A binder to this site on the anaerobic benzoate catabolism transcriptional regulator of Haemophilus faces a problem of mixed chemistry. An aromatic tryptophan lies among arginines and lysines on a helix, while the adjoining loops carry acidic and aliphatic side chains. An antibody Fv must therefore accommodate nonpolar surface and both signs of charge within a small area. All structures and outcomes described here came from computation, and no affinity was measured.

Target sequence: MNNVKQSAHKQRYIFAKNMRKVRRWKDISQETLALTAGVSRTYIGEVERGERAVSIDIMGKIADTLEIELFELLKEEFDKNFL

Starting Fv: VH: QVQLQQSGAELVKPGASVKLSCKASGYTITTNYVYWVKQRPGQGLEWIGEINTIDGKTNFNEKFKSKATLTVDKSSSTAYMQLSSLTSEDSAVYYCTRMGKKGYWGQGTLVTVSA VL: DIQMTQSPASLSVSVGETVTITCRASENIDDDLAWYQQKQGKSPQLLVYAANVLADGVPSRFSGSGSGTQYSLKINSLQSEDFGSYYCQHYDTTPRTFGGGTKLEIK

This is the structural model for those sequences.
């Protein structure tokens, strides 16, 4: 391991932003997303605000619920050509 | 390949009810709302309401809350809208739509209310 | 309820021109805004969501912009297939109201 702990990486905020765009467009509530991802609504809210170091397993469940590949949610330029 | 197939045109009398259907085909339809939209001839689009396909919860435009009833049958992947106490003001094309990679719309169902 | 005021109501333009259609929301909608195109006799089709994200298959001559309460759809270098009606819709809260529409006609 190169570090004792990871600081907040830019990808945390990219994931949070892209996740919200897709969630809102598909009209999926934070509560519904939390239920299907197996976490609390508060956890989802924190993830969307960039306040939580989300695990890759939870990111995967979020992506599955949103019906999008996880790598798409991690793109810095989540734009017109990726949906 | 999500597709929304709506039921056929309806010719009905004032005061009757009609039940419109919207059948989805594709792989992952249980995680999204189904929206219903009204369009009178030559007019704009009106949002009627939505139903959550997971838990059946609904939200309505207040204008339509007493007019429309929304249900979903998860086993057949079909959403329904019942319109009650029909008047000439209910004559319109009714669309179902779902969110997705392209935004998916049914072909529309024409309802004509005529004495 | 959030009201969507769309302008202009109609517009006559020629192929090759650039068009801007606007929507104003009565309150902040946090970029939860979509644009639709409807050709006569057809279902609406999604052009833009999240204020500025083009839907799959939409030509790059279409673009969305704006934030807060003011949003725009721009169509560069109009093509003959672009004529029809355009609608904005917010999806921030329920009801998810549409704008009144803009009819884009050939001059």
């Amino acid at each position: 391991m190169n570090n004792v702990k990871q600081s907040a990486h830019k990808q945390r905020y990219i994931f949070a932003k892209n996740m919200r765009k897709v969630r809102r467009w598909k009209d999926i509530s934070q509560e519904t997303l939390a239920l299907t991802a197996g976490v609390s609504r508060t956890y989802i809210g924190e993830v969307e605000r960039g306040e939580r170091a989300v695990s890759i397993d939870i990111m995967g469940k979020i992506a599955d619920t949103l019906e999008i590949e996880l790598f798409e949610l991690l793109k810095e330029e989540f734009d017109k050509n990726f949906l | 390949q999500v597709q929304l197939q709506q039921s056929g045109a309806e010719l009905v009398k004032p005061g009757a009810s009609v039940k419109l259907s919207c059948k989805a085909s594709g792989y992952t339809i249980t995680t999204n709302y189904v929206y219903w939209v009204k369009q009178r001839p030559g007019q704009g689009l009106e949002w009627i309401g939505e139903i959550n396909t997971i838990d059946g919860k609904t939200n309505f435009n207040e204008k339509f809350k007493s007019k429309a009833t929304l249900t979903v049958d998860k086993s057949s992947s079909t959403a329904y809208m019942q319109l009650s106490s029909l008047t000439s003001e209910d004559s319109a094309v009714y669309y179902c739509t779902r969110m997705g990679k392209k935004g998916y719309w049914g072909q529309g169902t024409l309802v004509t209310v005529s004495a | 309820d959030i009201q969507m005021t769309q302008s202009p109501a109609s517009l006559s333009v020629s192929v090759g021109e650039t068009v801007t259609i606007t929507c104003r929301a009565s309150e902040n909608i946090d970029d939860d805004l979509a644009w639709y195109q409807q050709k006569q006799g057809k279902s609406p089709q999604l052009l833009v969501y999240a204020a500025n994200v083009l839907a799959d298959g939409v030509p790059s001559r279409f673009s969305g912009s704006g934030s807060g309460t003011q949003y725009s759809l721009k169509i560069n270098s109009l093509q003959s297939e672009d004529f029809g009606s355009y609608y904005c819709q917010h999806y921030d809260t329920t009801p998810r109201t549409f704008g009144g529409g803009t009819k884009l006609e050939i001059k």

Residues are numbered sequentially along each chain, not by an antibody convention. Binder residues are marked heavy or light, and all others belong to the target. In each round, a script changed the template, the best design up to that point.

In the starting model, heavy Met99 and light Ala34, Leu46, Tyr49 and Tyr91 surrounded Trp25. Light Asp32 formed salt bridges with Arg20 and Arg24, while heavy Tyr33, heavy Tyr35 and light Arg96 met Asp27.

## Round 1

The variant carrying light Tyr49Ser and light Arg96Ala was predicted to bind less tightly than the template. Light Tyr49, in the framework, had rested against Trp25, and light Arg96, in CDR-L3, had paired with Asp27 despite lying near the like-charged Arg24. The variant could not be placed reliably. Losing the ring, the charge or both may have been responsible.

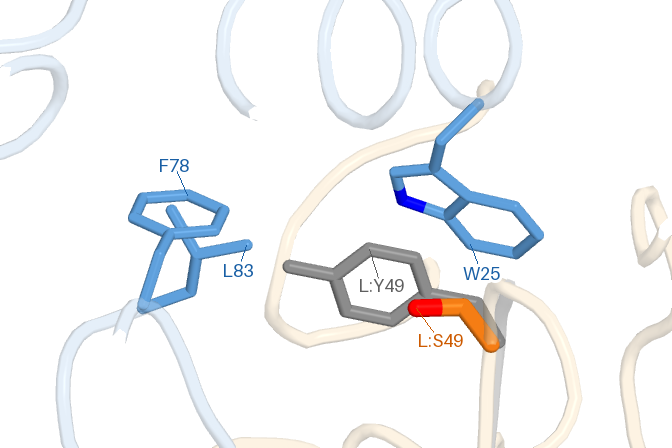
Light Tyr49Ser laid onto the template pose near Trp25, Phe78 and Leu83, with the old side chain gray, the new one orange and target residues blue. Dashes in these pictures mark polar contacts in a single prediction; the text follows the consensus of the predictions, so the two can differ.

## Round 2

In this binder, heavy Thr28Ile did not appreciably alter predicted binding. Neither side chain at this CDR-H1 position kept steady contact with the target, so the added hydrophobic surface apparently had nothing to bury against. The template was retained.

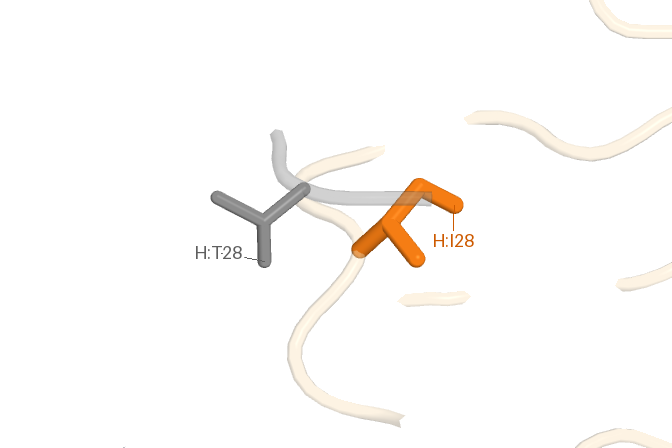
Heavy Thr28Ile, with the template laid onto the new pose and no target residue near enough to draw.

## Round 3

The predicted affinity conferred by heavy Gly100Ala with light Asp32Glu roughly equalled that of the template. The backbone hydrogen bond between heavy position 100, in CDR-H3, and Trp25 survived the added methyl group. Light Glu32, in CDR-L1, kept both salt bridges to Arg20 and Arg24, suggesting that these flexible side chains could reach a carboxylate at either length. Neither change was kept.

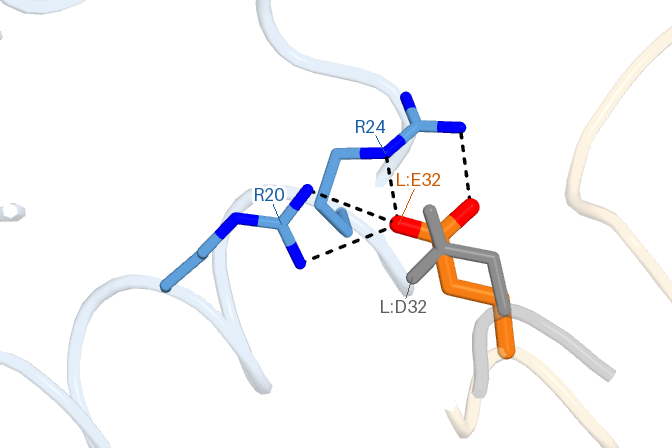
Light Asp32Glu beside Arg20 and Arg24.

## Round 4

When light Leu54Gln was assessed, the modelled binder performed like the template. This CDR-L2 position had no stable target contact before or after. The adjacent light Val53 gained packing against Phe78, but with no evident benefit, and the template stood.

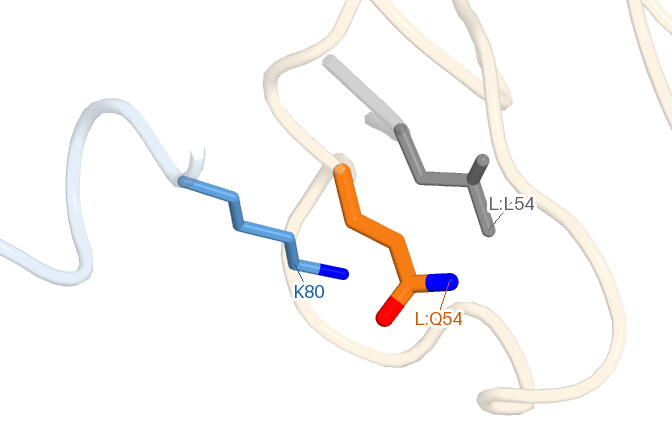
Light Leu54Gln near Lys80.

## Round 5

With heavy Asp55Asn and heavy Met99Gln, the variant was expected to bind less tightly than the template. No dependable pose emerged. Heavy Asp55, in CDR-H2, had made no steady contact, whereas heavy Met99, in CDR-H3, had packed against Trp25 and Lys26. Replacing its nonpolar side chain with an amide was the likelier cause, although the changes were not separated.

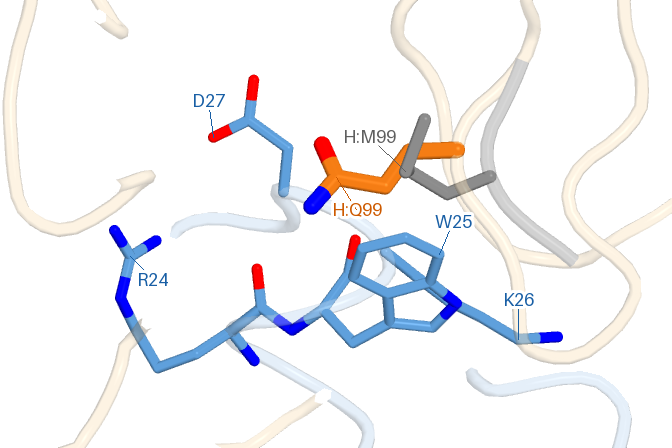
Heavy Met99Gln laid onto the template pose beside Arg24, Trp25, Lys26 and Asp27.

## Round 6

Heavy Lys101Tyr greatly boosted predicted binding. The lysine, in CDR-H3, had only grazed Glu67, whereas the tyrosine made a backbone hydrogen bond with Trp25. The pose shifted: heavy Gly100 now bonded to Trp25 backbone to backbone, and heavy Met99 took up packing on Asp27 as heavy Tyr33 lost it. The ring may have helped seat the loop against the tryptophan. This variant became the template.

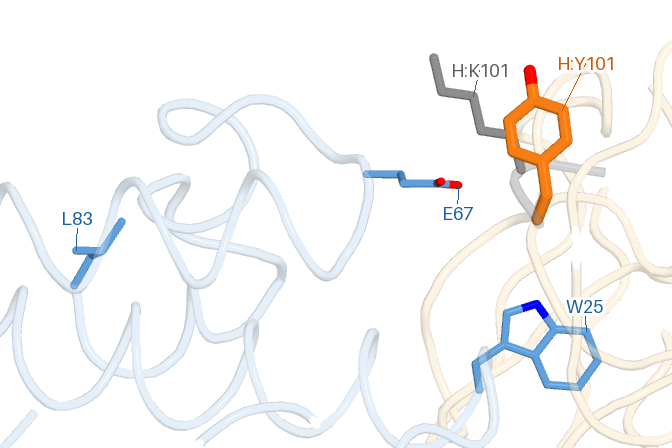
Heavy Lys101Tyr with Trp25, Glu67 and Leu83.

## Round 7

The computed affinity conferred by light Ala34Pro with light Tyr49Asn trailed far behind that of the template. Both original residues had lined the pocket around Trp25, and the variant's placement was uncertain. Proline removes a backbone hydrogen-bond donor and could have distorted the end of CDR-L1, while asparagine offers much less packing surface than tyrosine. Either could have disrupted the pocket.

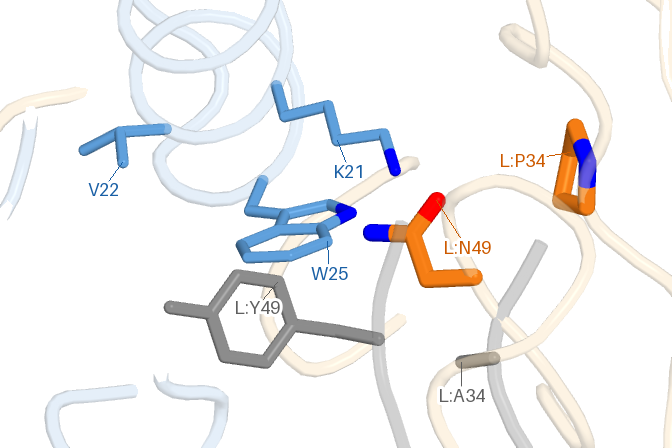
Light Tyr49Asn and light Ala34Pro near Lys21, Val22 and Trp25.

## Round 8

On assessment of light Tyr91Glu, the binder was predicted to underperform the template by a wide margin. This CDR-L3 tyrosine had packed against both Arg24 and Trp25 and made a backbone hydrogen bond with Arg24. The glutamate variant yielded no trustworthy pose. Although an acid might seem to suit a nearby arginine, it probably could not replace the ring and would be costly to bury beside the tryptophan.

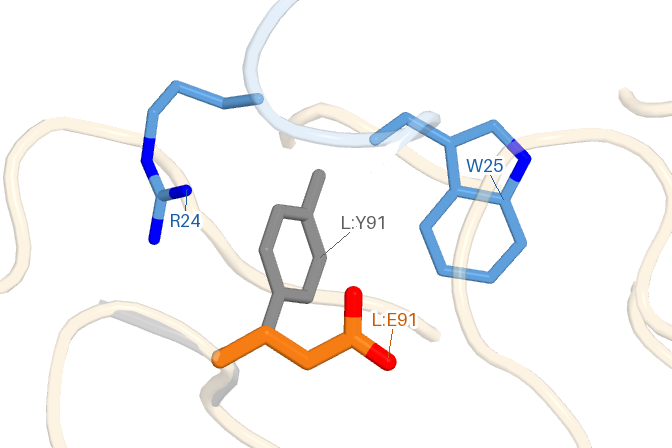
Light Tyr91Glu laid onto the template pose beside Arg24 and Trp25.

## Round 9

The variant combining light Ala50Gly and light Arg96Gln was expected to bind far less tightly than the template. At light position 50, in CDR-L2, packing on Lys21 gave way to a backbone hydrogen bond. Light Gln96 had no steady contact, so the salt bridge to Asp27 disappeared along with the repulsion from Arg24. In the shifted pose, heavy Glu50 no longer lay near the like-charged Asp27, but heavy Met99 lost its hold on Trp25. Together with round 1, this suggested that the arginine was worth its unfavorable neighbor, though neither round isolated it.

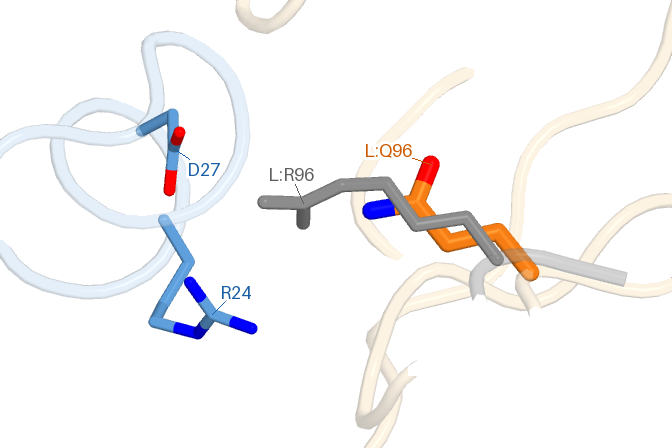
Light Arg96Gln with Arg24 and Asp27.

## Round 10

In this binder, light Asp30Tyr with light Tyr49Asn sharply reduced predicted binding. Light position 30, in CDR-L1, kept its backbone hydrogen bond with Arg20. Light Asn49 still touched Trp25 and also reached Leu83, and the pose moved, returning heavy Tyr33 to Asp27. These contacts did not explain so large a decline. All three variants lacking light Tyr49 had fared poorly, which implicated its ring, but each carried a second change.

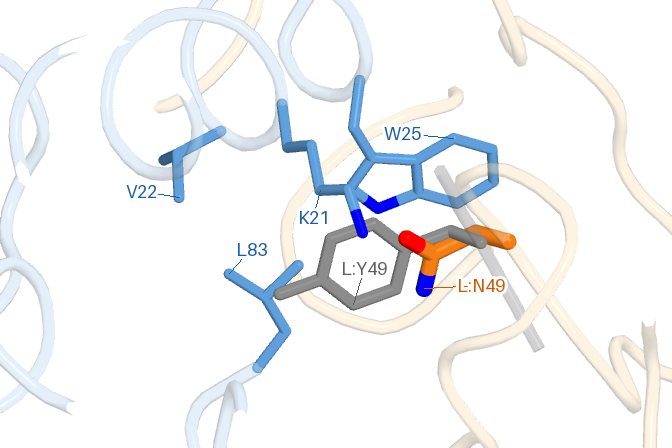
Light Tyr49Asn with Lys21, Val22, Trp25 and Leu83.

## Round 11

The predicted affinity conferred by heavy Tyr33Lys with light Asp92Tyr exceeded that of the template. Heavy Tyr33, in CDR-H1, had been only marginally in contact with Asp27, whereas the lysine packed against it and formed a salt bridge. Light position 92, in CDR-L3, retained its backbone hydrogen bond with Arg24. The pose shifted, and light Asp30 gained packing and a salt bridge with Arg20. The new charge pairs offered a plausible explanation, but neither change could be credited alone. Both were carried into the new template.

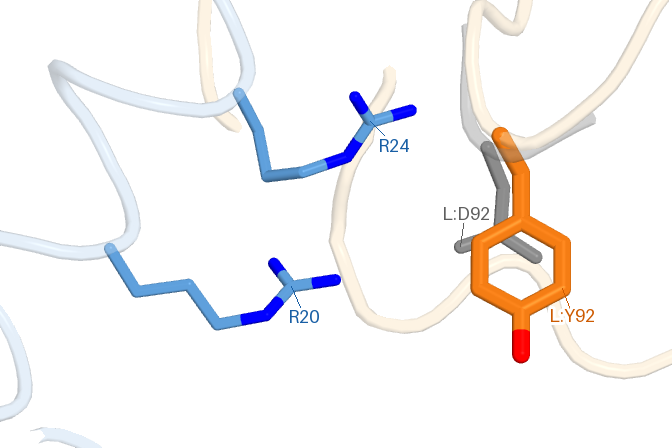
Light Asp92Tyr near Arg20 and Arg24.

## Round 12

When heavy Lys102Leu was assessed, the modelled binder underperformed the template. The leucine, in CDR-H3, packed against Leu83, which the lysine had only brushed. However, hydrogen bonds were lost between heavy Tyr35 and Asp27 and between heavy Tyr101 and Trp25. A peripheral hydrophobic contact appeared to have come at the expense of central ones.

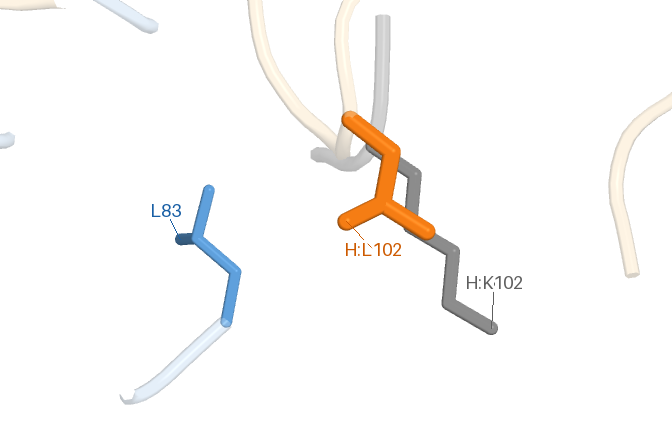
Heavy Lys102Leu beside Leu83.

## Round 13

The variant with light Asp30Asn and light Asn52Asp was predicted to bind about as tightly as the template. Light Asn30 kept its packing and backbone hydrogen bond with Arg20 but lost the salt bridge. Meanwhile, light position 52, in CDR-L2, exchanged a hydrogen bond with Lys21 for a salt bridge. The effects may have cancelled, or both may have been small. The template was unchanged.

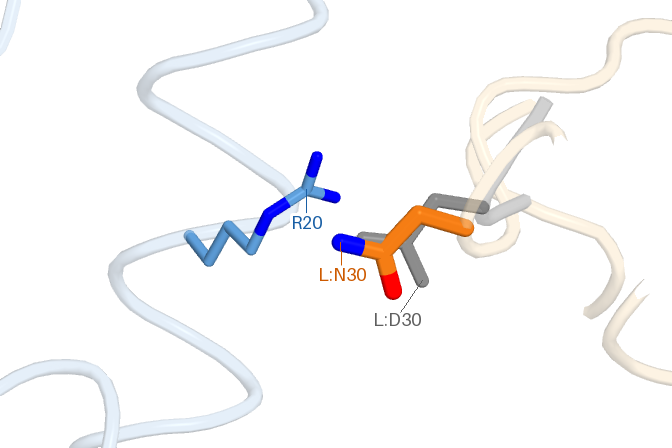
Light Asp30Asn beside Arg20.

## Round 14

Heavy Tyr35Asn with heavy Tyr101Leu reduced predicted binding. The shorter heavy Asn35, in CDR-H1, lost the hydrogen bond to Asp27. In this template, heavy Tyr101 had hydrogen-bonded to Trp25 and Glu67 and packed on Leu83, whereas leucine only packed on Lys26. Heavy Gly100 still bonded to Trp25, but no longer backbone to backbone. Hydrophobic bulk seemed a poor substitute for tyrosine at heavy position 101, although the other change may have shared the cost.

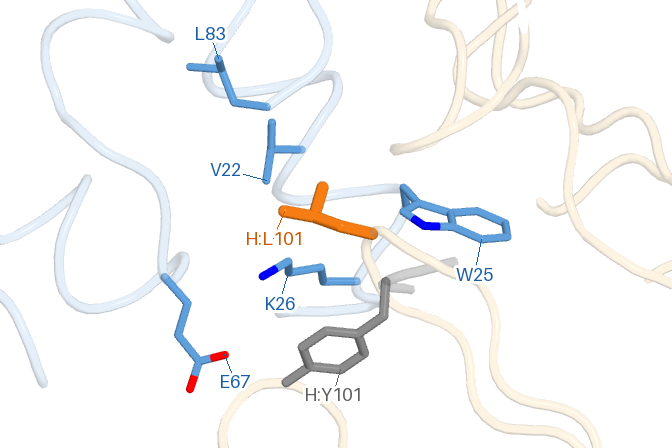
Heavy Tyr101Leu among Val22, Trp25, Lys26, Glu67 and Leu83.

## Round 15

The computed affinity conferred by heavy Ile29Val with light Asp30Ser was about equal to that of the template. The smaller heavy Val29, in CDR-H1, largely withdrew from Glu67, and light Ser30 kept only the backbone hydrogen bond with Arg20. Heavy Tyr35 also lost its bond to Asp27. These contacts thus appeared dispensable here, which argued against the light Asp30 salt bridge as the main source of the gain in round 11. Neither change was adopted.

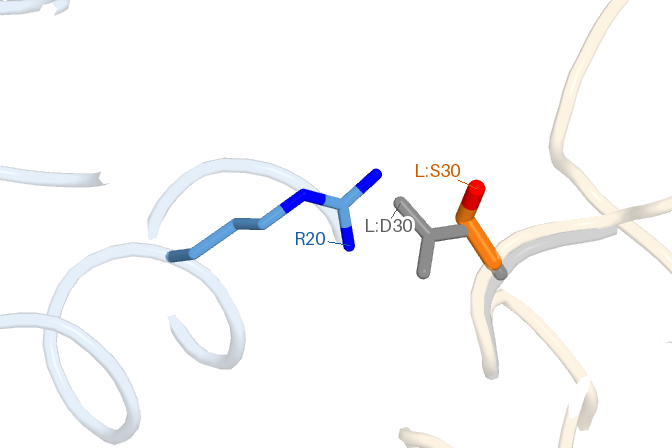
Light Asp30Ser beside Arg20.

## Final design and site preferences

The best design was the round 11 template, carrying heavy Tyr33Lys, heavy Lys101Tyr and light Asp92Tyr. It was predicted to bind far better than the starting Fv, with moderate confidence in the modelled interface.

Final Fv: VH: QVQLQQSGAELVKPGASVKLSCKASGYTITTNKVYWVKQRPGQGLEWIGEINTIDGKTNFNEKFKSKATLTVDKSSSTAYMQLSSLTSEDSAVYYCTRMGYKGYWGQGTLVTVSA VL: DIQMTQSPASLSVSVGETVTITCRASENIDDDLAWYQQKQGKSPQLLVYAANVLADGVPSRFSGSGSGTQYSLKINSLQSEDFGSYYCQHYYTTPRTFGGGTKLEIK

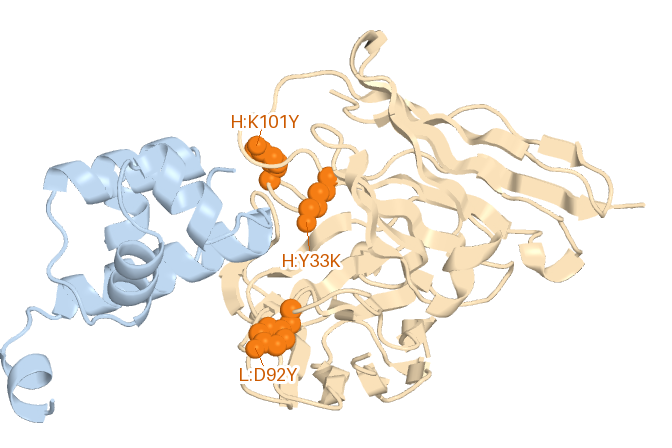
The final complex, with the target pale blue, the binder pale orange and side chains that differ from the start shown as orange spheres.

The predictions favored enclosing Trp25 with aromatic and nonpolar side chains. The clearest evidence, from single changes, supported tyrosine at heavy 101 and light 91. Paired changes also supported light Tyr49 and heavy Met99, and more weakly the small light Ala34. Around this core, the preferred designs matched the target's charges, placing heavy Lys33 and light Arg96 at Asp27 and an acid, aspartate or glutamate, at light 32 against Arg20 and Arg24. Heavy 28 and light 54 tolerated the changes tried, and light 30 accepted small polar residues.

The models argued against putting small polar or acidic residues in the tryptophan pocket, removing the positive charge at light 96, or adding peripheral hydrophobic contact at the cost of the hydrogen bonds between CDR-H3 and Trp25.